# Side-chain swaps in a nanobody against an Actinophytocola oxidoreductase

This largely helical site mixes nonpolar side chains with polar and charged ones, so a binder must cover the former without depriving the latter of hydrogen-bond partners. The target is an FAD-dependent pyridine nucleotide-disulfide oxidoreductase from Actinophytocola, possibly a single domain of it, and the binder is a 126-residue nanobody. All structures and binding effects described here are computed, not measured at the bench.

Target sequence: MTTVDVEVVERLLKSEVEDPVVVLLQGQPQVIAAHEQDTEEYRGALFVASRRSLLDQLGDPRDSPPELERIAAILSDMADRLGA

Starting nanobody: QVQLQESGGGLVQAGGSLRLSCAASGNVRSIIVTGWYRQAPGKERELVASIGGGGKTNYADSVKGRFTISRDNAKNTVYLQMNSLKPEDTAVYYCAASTTLLPGPRPYREDDYDYWGQGTQVTVSS

A model of the two together, with the target as the first chain:
């Protein structure tokens, strides 16, 4: 089971909100603006990663499908450890 | 989870060469950065070299020009080629890997590495 799949990674990369991040809410990954973490709607959501950090440390994967899969694996491992 | 196994350590005369290998198994696609650390008796463990995203390498000043880190993705193995060895290079060498994406821009530090090998002894005699 892949908690963060390639579709979620693509949503993070393509998002038009300000400072997009991936969070876990009730075990489900969601892409939101970073400031939304402070709202009642996302109370209890666990931070996984920001687009800024992903791009800074791993580079833009848009032209590399294998790299998208690798990023999904990295984010899923991080998410799975949060649930532990 | 990731398992790391070092090999290639041993006894060598000053001026000689060794190649260390770090074979990774388990969830290897999640590895973001792999590093070699070393610890000499009575000293703190220190970074020797690291290799991360895009093949970006980093070296301690004391080993630049003498040591080379490289990666073979087909074998899930990271190598440390050590040339022109000196007695001060004597230490236990540890392979370490991180599977954590840092929240902000900074270098990986020792406590960012999630997985560690058992270490391999390198002894350089004069």
């Amino acid at each position: 089971m892949t908690t963060v799949d390639v579709e979620v990674v693509e949503r993070l990369l393509k998002s038009e909100v300000e400072d997009p991040v991936v969070v876990l809410l009730q075990g489900q990954p969601q892409v939101i603006a970073a400031h939304e973490q402070d709202t009642e709607e996302y109370r209890g959501a666990l931070f996984v990663a920001s687009r800024r950090s992903l791009l800074d440390q791993l580079g833009d994967p848009r032209d590399s499908p294998p790299e998208l899969e690798r990023i999904a694996a990295i984010l899923s491992d991080m998410a799975d450890r949060l649930g532990a | 989870q990731v398992q790391l196994q070092e090999s290639g350590g041993g006894l060598v005369q000053a001026g000689g060469s060794l190649r260390l290998s770090c074979a990774a198994s388990g969830n290897v696609r999640s590895i973001i950065v792999t590093g070699w650390y070393r610890q000499a008796p009575g000293k703190e463990r220190e970074l020797v070299a690291s290799i991360g995203g895009g093949g970006k390498t980093n070296y301690a000043d004391s080993v630049k020009g003498r040591f080379t880190i490289s990666r073979d993705n087909a074998k899930n193995t990271v190598y440390l080629q050590m040339n022109s060895l000196k007695p001060e290079d004597t230490a236990v060498y540890y392979c370490a890997a991180s599977t954590t994406l840092l929240p902000g821009p900074r270098p990986y530090r020792e406590d960012d590495y999630d997985y560690w090998g058992q270490g391999t002894q390198v002894t350089v005699s004069s």

Numbering runs sequentially along each chain and follows no antibody scheme. Every swap is made in the binder, and each candidate is compared with the working design, the best one so far.

## R to G at position 29 and T to P at position 100

In the starting binder, R29 of CDR1 forms a salt bridge with target E69, and T100 of CDR3 hydrogen-bonds to target R81. Swapping them for G and P is predicted to reduce affinity, and the working design stands. The candidate has no reliable placement on the target. Lost polar contacts or altered loop flexibility could be responsible, and the swaps cannot be judged separately.

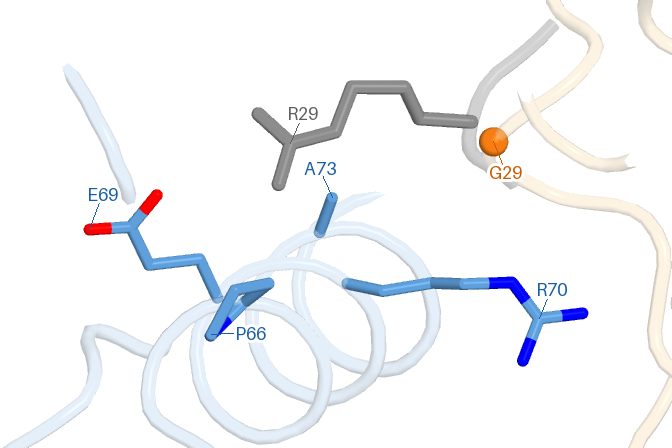
R to G at binder position 29 near target P66, E69, R70 and A73, with the old side chain gray, the new one orange and target residues blue. The close-ups each come from a single predicted structure, whose polar contacts are dashed; only those that persist from model to model count as bonds in the text.

## G to A at position 52 and G to N at position 104

Binder G52 in CDR2 has no lasting target contact, while G104 in CDR3 grazes target S53 and Q57. Grafting A and N onto these positions improves the predicted grip, and both carry forward.

The binder shifts, with A52 resting against target Q57 and N104 making a backbone hydrogen bond to target S53. Binder G53 pairs backbone to backbone with target Q57, binder K56 forms a salt bridge with target D56, and binder P103 meets target F47. These gains plausibly outweigh the loss of binder T100's bond to target R81, though neither swap can be credited alone.

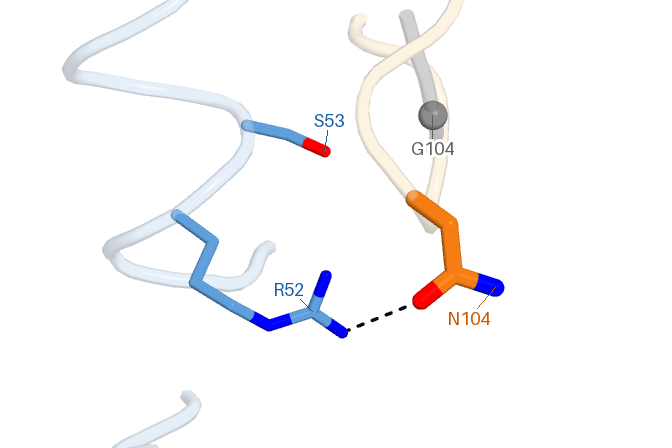
G to N at binder position 104, beside target R52 and S53.

## R to Y at position 29 and T to W at position 99

Binder R29 now only brushes target E69, R70 and I74, and T99 in CDR3 skims target R81. The modeled complex suggests that the aromatic pair loosens binding, so neither swap is kept. Y29 makes a backbone hydrogen bond to target R70, while W99 remains marginal to target R81. The rings seem to find little to cover, but the contacts do not clearly explain the decline.

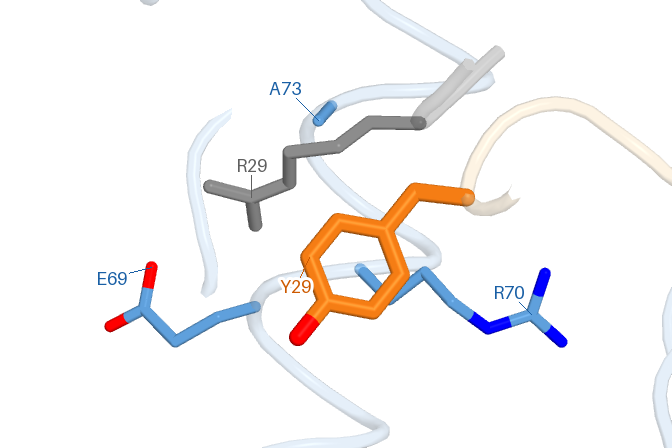
R to Y at binder position 29, near target E69, R70 and A73.

## G to S at position 53

Binder G53 in CDR2 holds target Q57 through a hydrogen bond between backbones. The candidate bearing S is predicted to stick better and becomes the working design. Binder S53 retains that bond and adds one to target R70. A small hydroxyl side chain probably supplies a partner for the arginine without crowding the backbone contact.

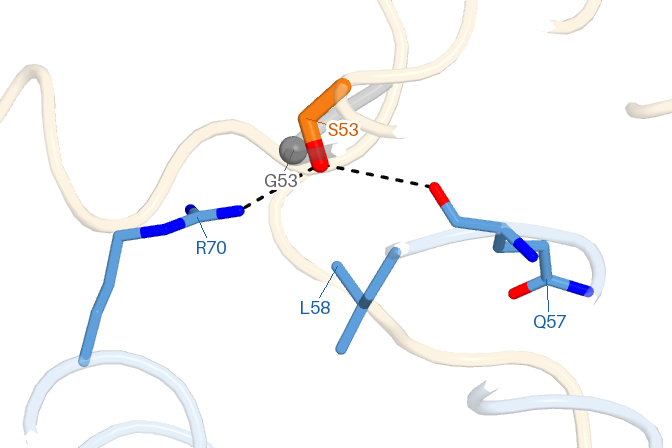
G to S at binder position 53, with target Q57, L58 and R70.

## L to M at position 101 and L to F at position 102

In CDR3, binder L101 lies against target S53, L54, Q57, L58 and M78, while L102 makes backbone hydrogen bonds to target S53 and Q57. With M and F, the model indicates that the binder may well bind more avidly, and both are retained.

M101 gives up target Q57 but reaches I74 and L75, and F102 preserves the backbone bonds. Binder P103 trades its bond to target S53 for backbone pairing with target S50 and contact with M78. Binder N104 loses its bonds to target R52 and S53. The longer, flexible methionine may fit the nonpolar patch more fully, although the phenylalanine could also contribute.

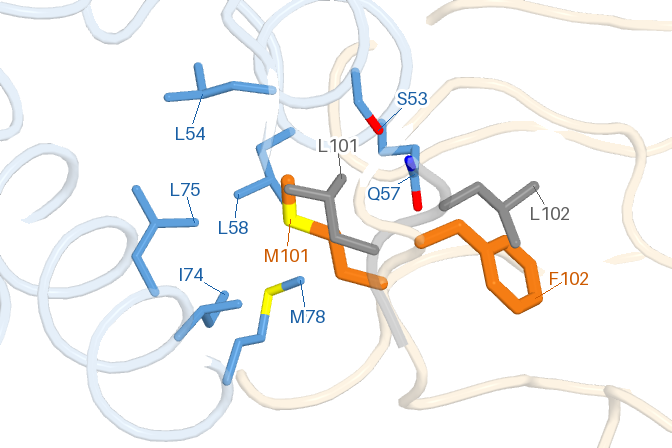
L to M at binder position 101 and L to F at position 102, with target S53, L54, Q57, L58, I74, L75 and M78.

## G to D at position 54 and F to R at position 102

Binder G54 in CDR2 lightly contacts target Q57, L58 and G59, and F102 bonds through the backbone to target S53 and Q57. Introducing D and R is predicted to reduce affinity sharply, and the pair is dropped. No dependable complex emerges. Crowding at position 54 or poorly accommodated charge could account for this.

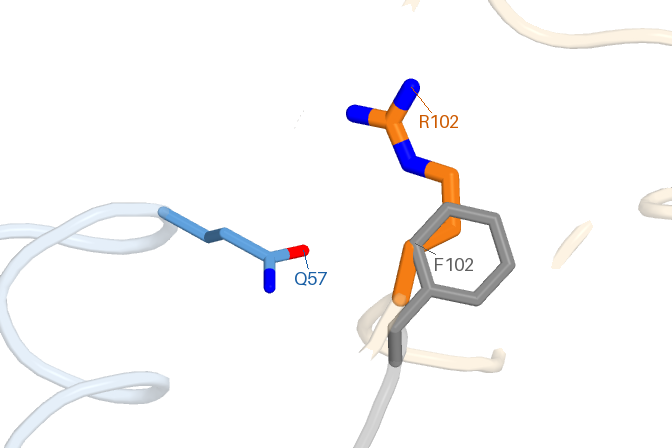
F to R at binder position 102, beside target Q57.

## P to V at position 103

Binder P103 sits against target F47 and M78 and pairs its backbone with that of target S50. Grafting in V greatly loosens the modeled grip, so proline stays. V103 keeps target F47 and a bond to S50 but loses M78 and the backbone pairing. Farther away, binder I31 loses its bond to target R70, and binder S53 its bond to target Q57. Since valine is also small and nonpolar, proline's ring may matter for shaping the loop.

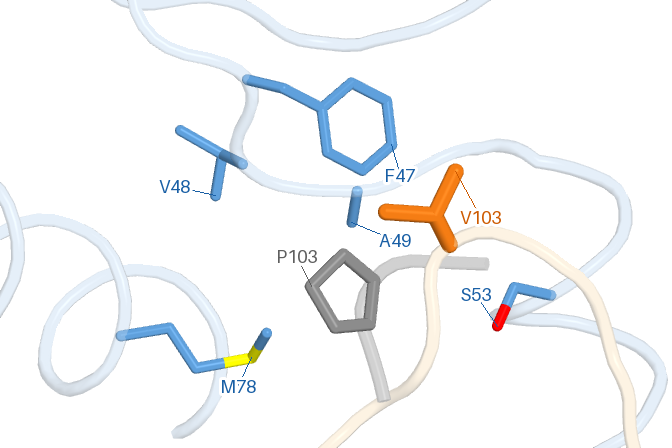
P to V at binder position 103, with target F47, V48, A49, S53 and M78.

## R to N at position 29 and P to Q at position 103

Binder R29 makes a backbone hydrogen bond to target R70, and P103 engages target F47, S50 and M78. The modeled complex suggests that N and Q together loosen binding markedly, and neither is adopted. N29 keeps the bond. Q103 bonds to the backbone of target F47 and V48 and to target S53, but leaves S50 and M78, while binder A52 parts from target Q57. Losing proline is a plausible cause, though position 29 may share in it.

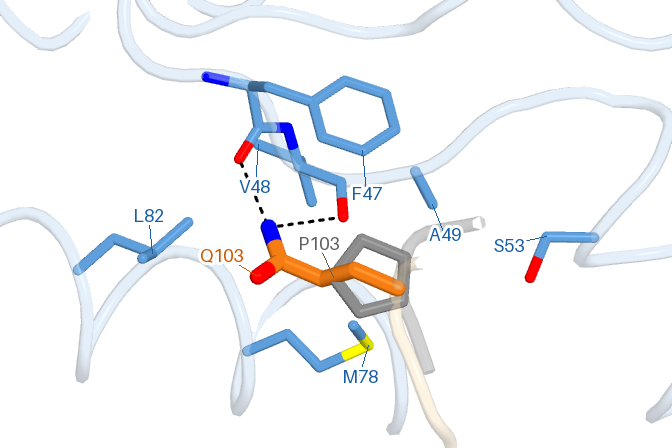
P to Q at binder position 103, with target F47, V48, A49, S53, M78 and L82.

## M to L at position 101 and N to G at position 104

Binder M101 spans the patch around target L54, L58, I74, L75 and M78, while N104 touches target F47 and hydrogen-bonds to target S50. The candidate with both starting residues restored is predicted to stick far worse and is set aside.

L101 regains target Q57 but misses S53, L54 and L75, and G104 makes only a backbone bond to target S53. Binder P103 also loses a bond to target S50, and binder P105 leaves target R52. Poorer filling of the patch and a floppier loop may both contribute.

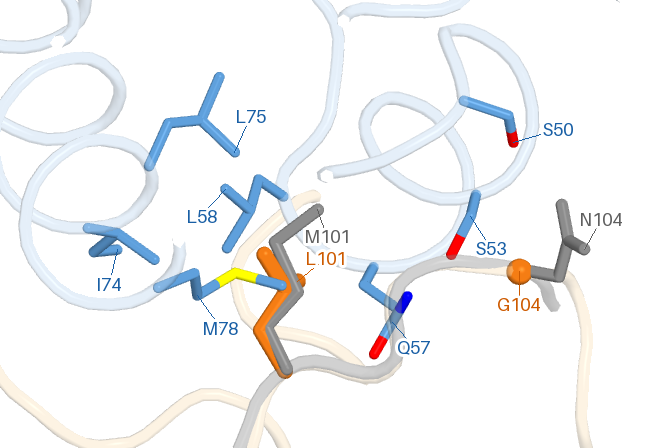
M to L at binder position 101 and N to G at position 104, with target S50, S53, Q57, L58, I74, L75 and M78.

## S to T at position 53 and T to V at position 100

Binder S53 hydrogen-bonds to target R70 and the backbone of target Q57, which binder T100 only grazes. With T and V, the binder may well bind less avidly in the model, so the working design is unchanged. T53 keeps the R70 bond and leans on target L58 but loses the Q57 bond, and binder R29 releases target R70. V100 stays peripheral. Threonine's extra methyl may displace CDR2, although the valine cannot be ruled out.

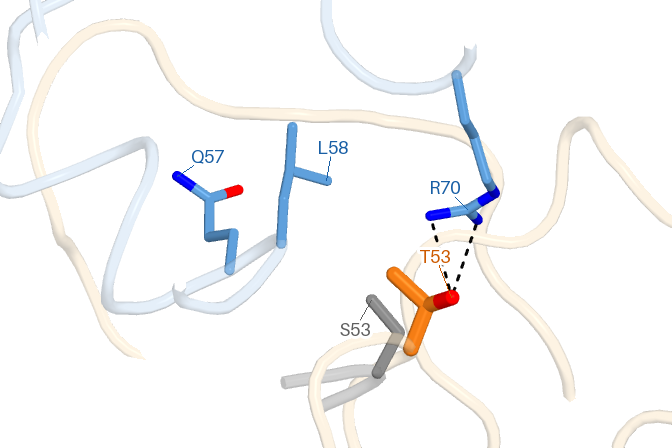
S to T at binder position 53, with target Q57, L58 and R70.

## I to V at position 31

Binder I31 in CDR1 makes a backbone hydrogen bond to target R70. The shorter V is predicted to leave affinity about the same, and I31 stays. V31 merely skims target R70, and binder K56 loses its close packing with target D56, suggesting that neither contact contributes much.

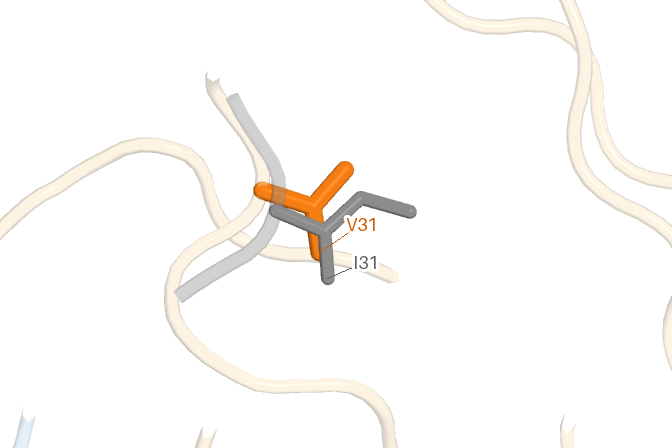
I to V at binder position 31, with no target residue near enough to draw.

## G to Q at position 54 and M to D at position 101

Binder G54 borders target Q57, L58 and G59, while M101 occupies the nonpolar patch. Grafting in Q and D severely loosens the predicted grip, and both are discarded. The model cannot place this candidate with confidence. Burying a carboxylate among nonpolar side chains should be costly, but added bulk at position 54 could be damaging too.

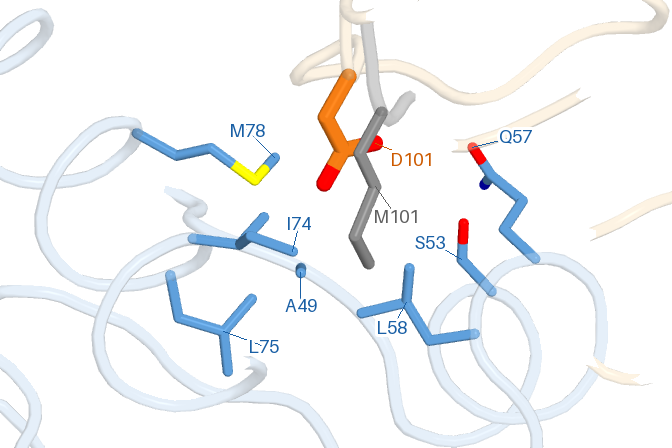
M to D at binder position 101, overlaid on the earlier design's pose, with target A49, S53, Q57, L58, I74, L75 and M78.

## G to A at position 54

This swap adds just a methyl where binder G54 brushes target Q57, L58 and G59. The modeled complex suggests much looser binding, and glycine remains. A54 contacts target Q57 and L58 and pairs with the Q57 backbone, but binder A52 loses its contact with that glutamine and binder S53 its bond. The turn may lack room for a side chain or need a backbone conformation that favors glycine.

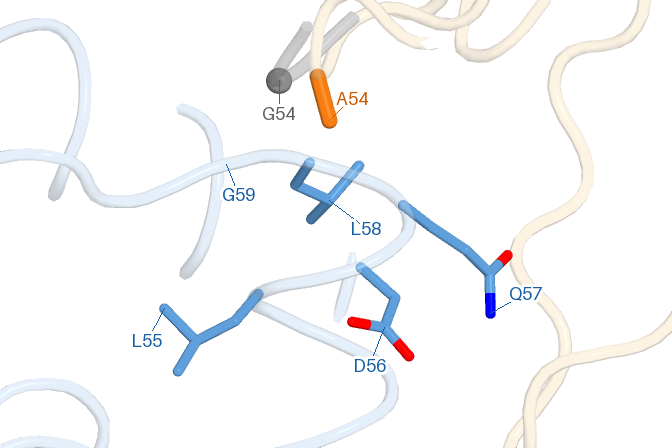
G to A at binder position 54, beside target L55, D56, Q57, L58 and G59.

## S to D at position 53 and P to Y at position 103

Binder S53 links target Q57 and R70, and P103 engages target F47, S50 and M78. The candidate bearing D and Y is predicted to stick far worse and goes no further.

The binder shifts. D53 forms a salt bridge with target R70 but loses the Q57 bond, while Y103 hydrogen-bonds to target D19 and R52 and reaches V21 and A34. Binder R29 and I31 release target R70, and binder M101 leaves target I74. The new contacts apparently fail to repay this displacement, which either swap could drive.

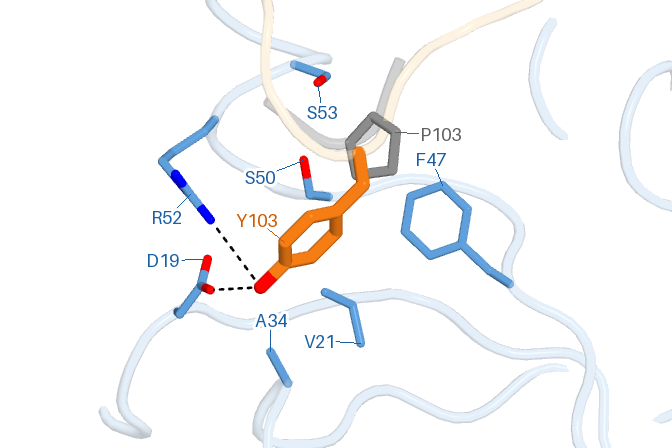
P to Y at binder position 103, with the old binder overlaid on the new pose, among target D19, V21, A34, F47, S50, R52 and S53.

## G to R at position 54

Binder G54 lies at the edge of target Q57, L58 and G59. With R there, the binder is expected to bind far less avidly, and the swap is not kept. No credible pose is found. Since small, polar, acidic and basic replacements all accompany large predicted losses, space or backbone geometry is a likelier constraint than charge.

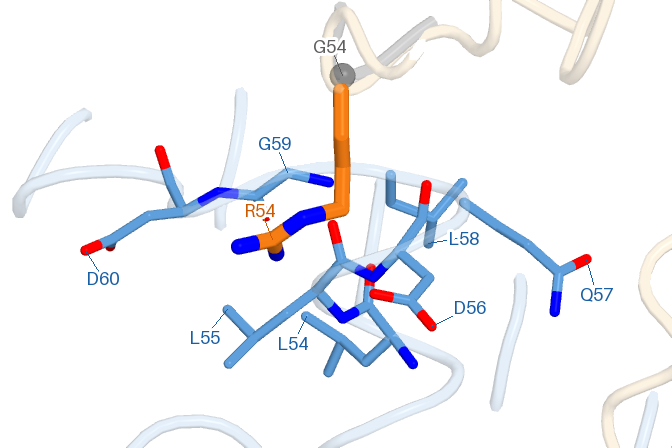
G to R at binder position 54, overlaid on the earlier design's pose, near target L54, L55, D56, Q57, L58, G59 and D60.

## P to R at position 103

Binder P103 contacts target F47 and M78 and bonds to target S50. Swapping it for R is predicted to reduce affinity greatly, so the working design holds. R103 retains these contacts, adds target V48 and bonds to the backbone of target F47. The contacts therefore do not explain the loss, though it fits a need for proline's rigidity.

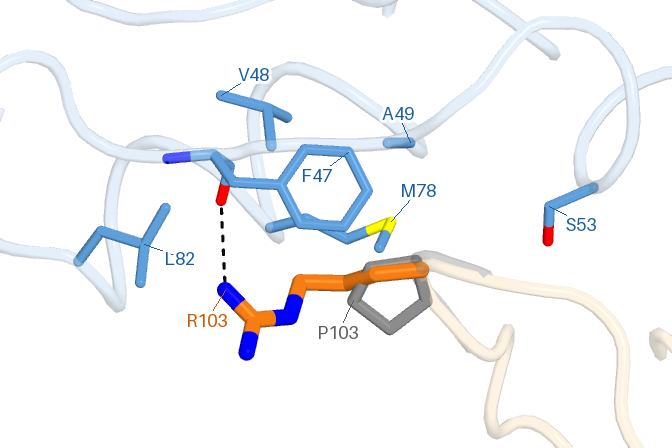
P to R at binder position 103, with target F47, V48, A49, S53, M78 and L82.

## The resulting design

The best design overall carries A52, S53, M101, F102 and N104. It is predicted to bind far better than the starting nanobody, with moderate confidence in the modeled interface.

Final sequence: QVQLQESGGGLVQAGGSLRLSCAASGNVRSIIVTGWYRQAPGKERELVASIASGGKTNYADSVKGRFTISRDNAKNTVYLQMNSLKPEDTAVYYCAASTTMFPNPRPYREDDYDYWGQGTQVTVSS

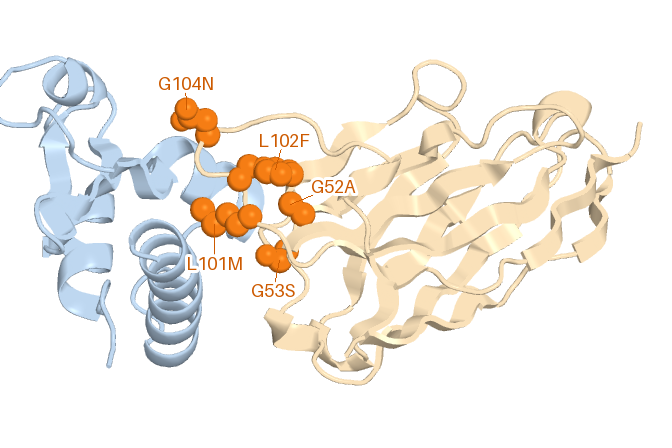
The final complex, with the target pale blue, the binder pale orange and side chains that differ from the start as orange spheres.

## What the target asks of a binder

The predictions favor an interface carried by CDR3 and CDR2. In CDR3, binder position 101 suits a flexible nonpolar side chain such as methionine, covering target L54, L58, I74, L75 and M78. Position 103 favors proline, against target F47 and S50. Binder F102 bonds through the backbone to target S53 and Q57, and N104 offers target S50 a polar partner, although the benefits of M101, F102 and N104 are seen only in paired swaps.

In CDR2, the predictions favor small residues around target Q57: alanine at binder position 52, also tested only in a pair, serine at 53 to reach target R70, and glycine at 54. In CDR1, position 31 tolerates valine as well as isoleucine.

They argue against adding a side chain at binder position 54 or replacing P103 and, less conclusively, against a charge at 101 or a larger residue at 53. Extra contacts at a swapped residue do not by themselves signal tighter predicted binding, especially when its neighbors lose theirs.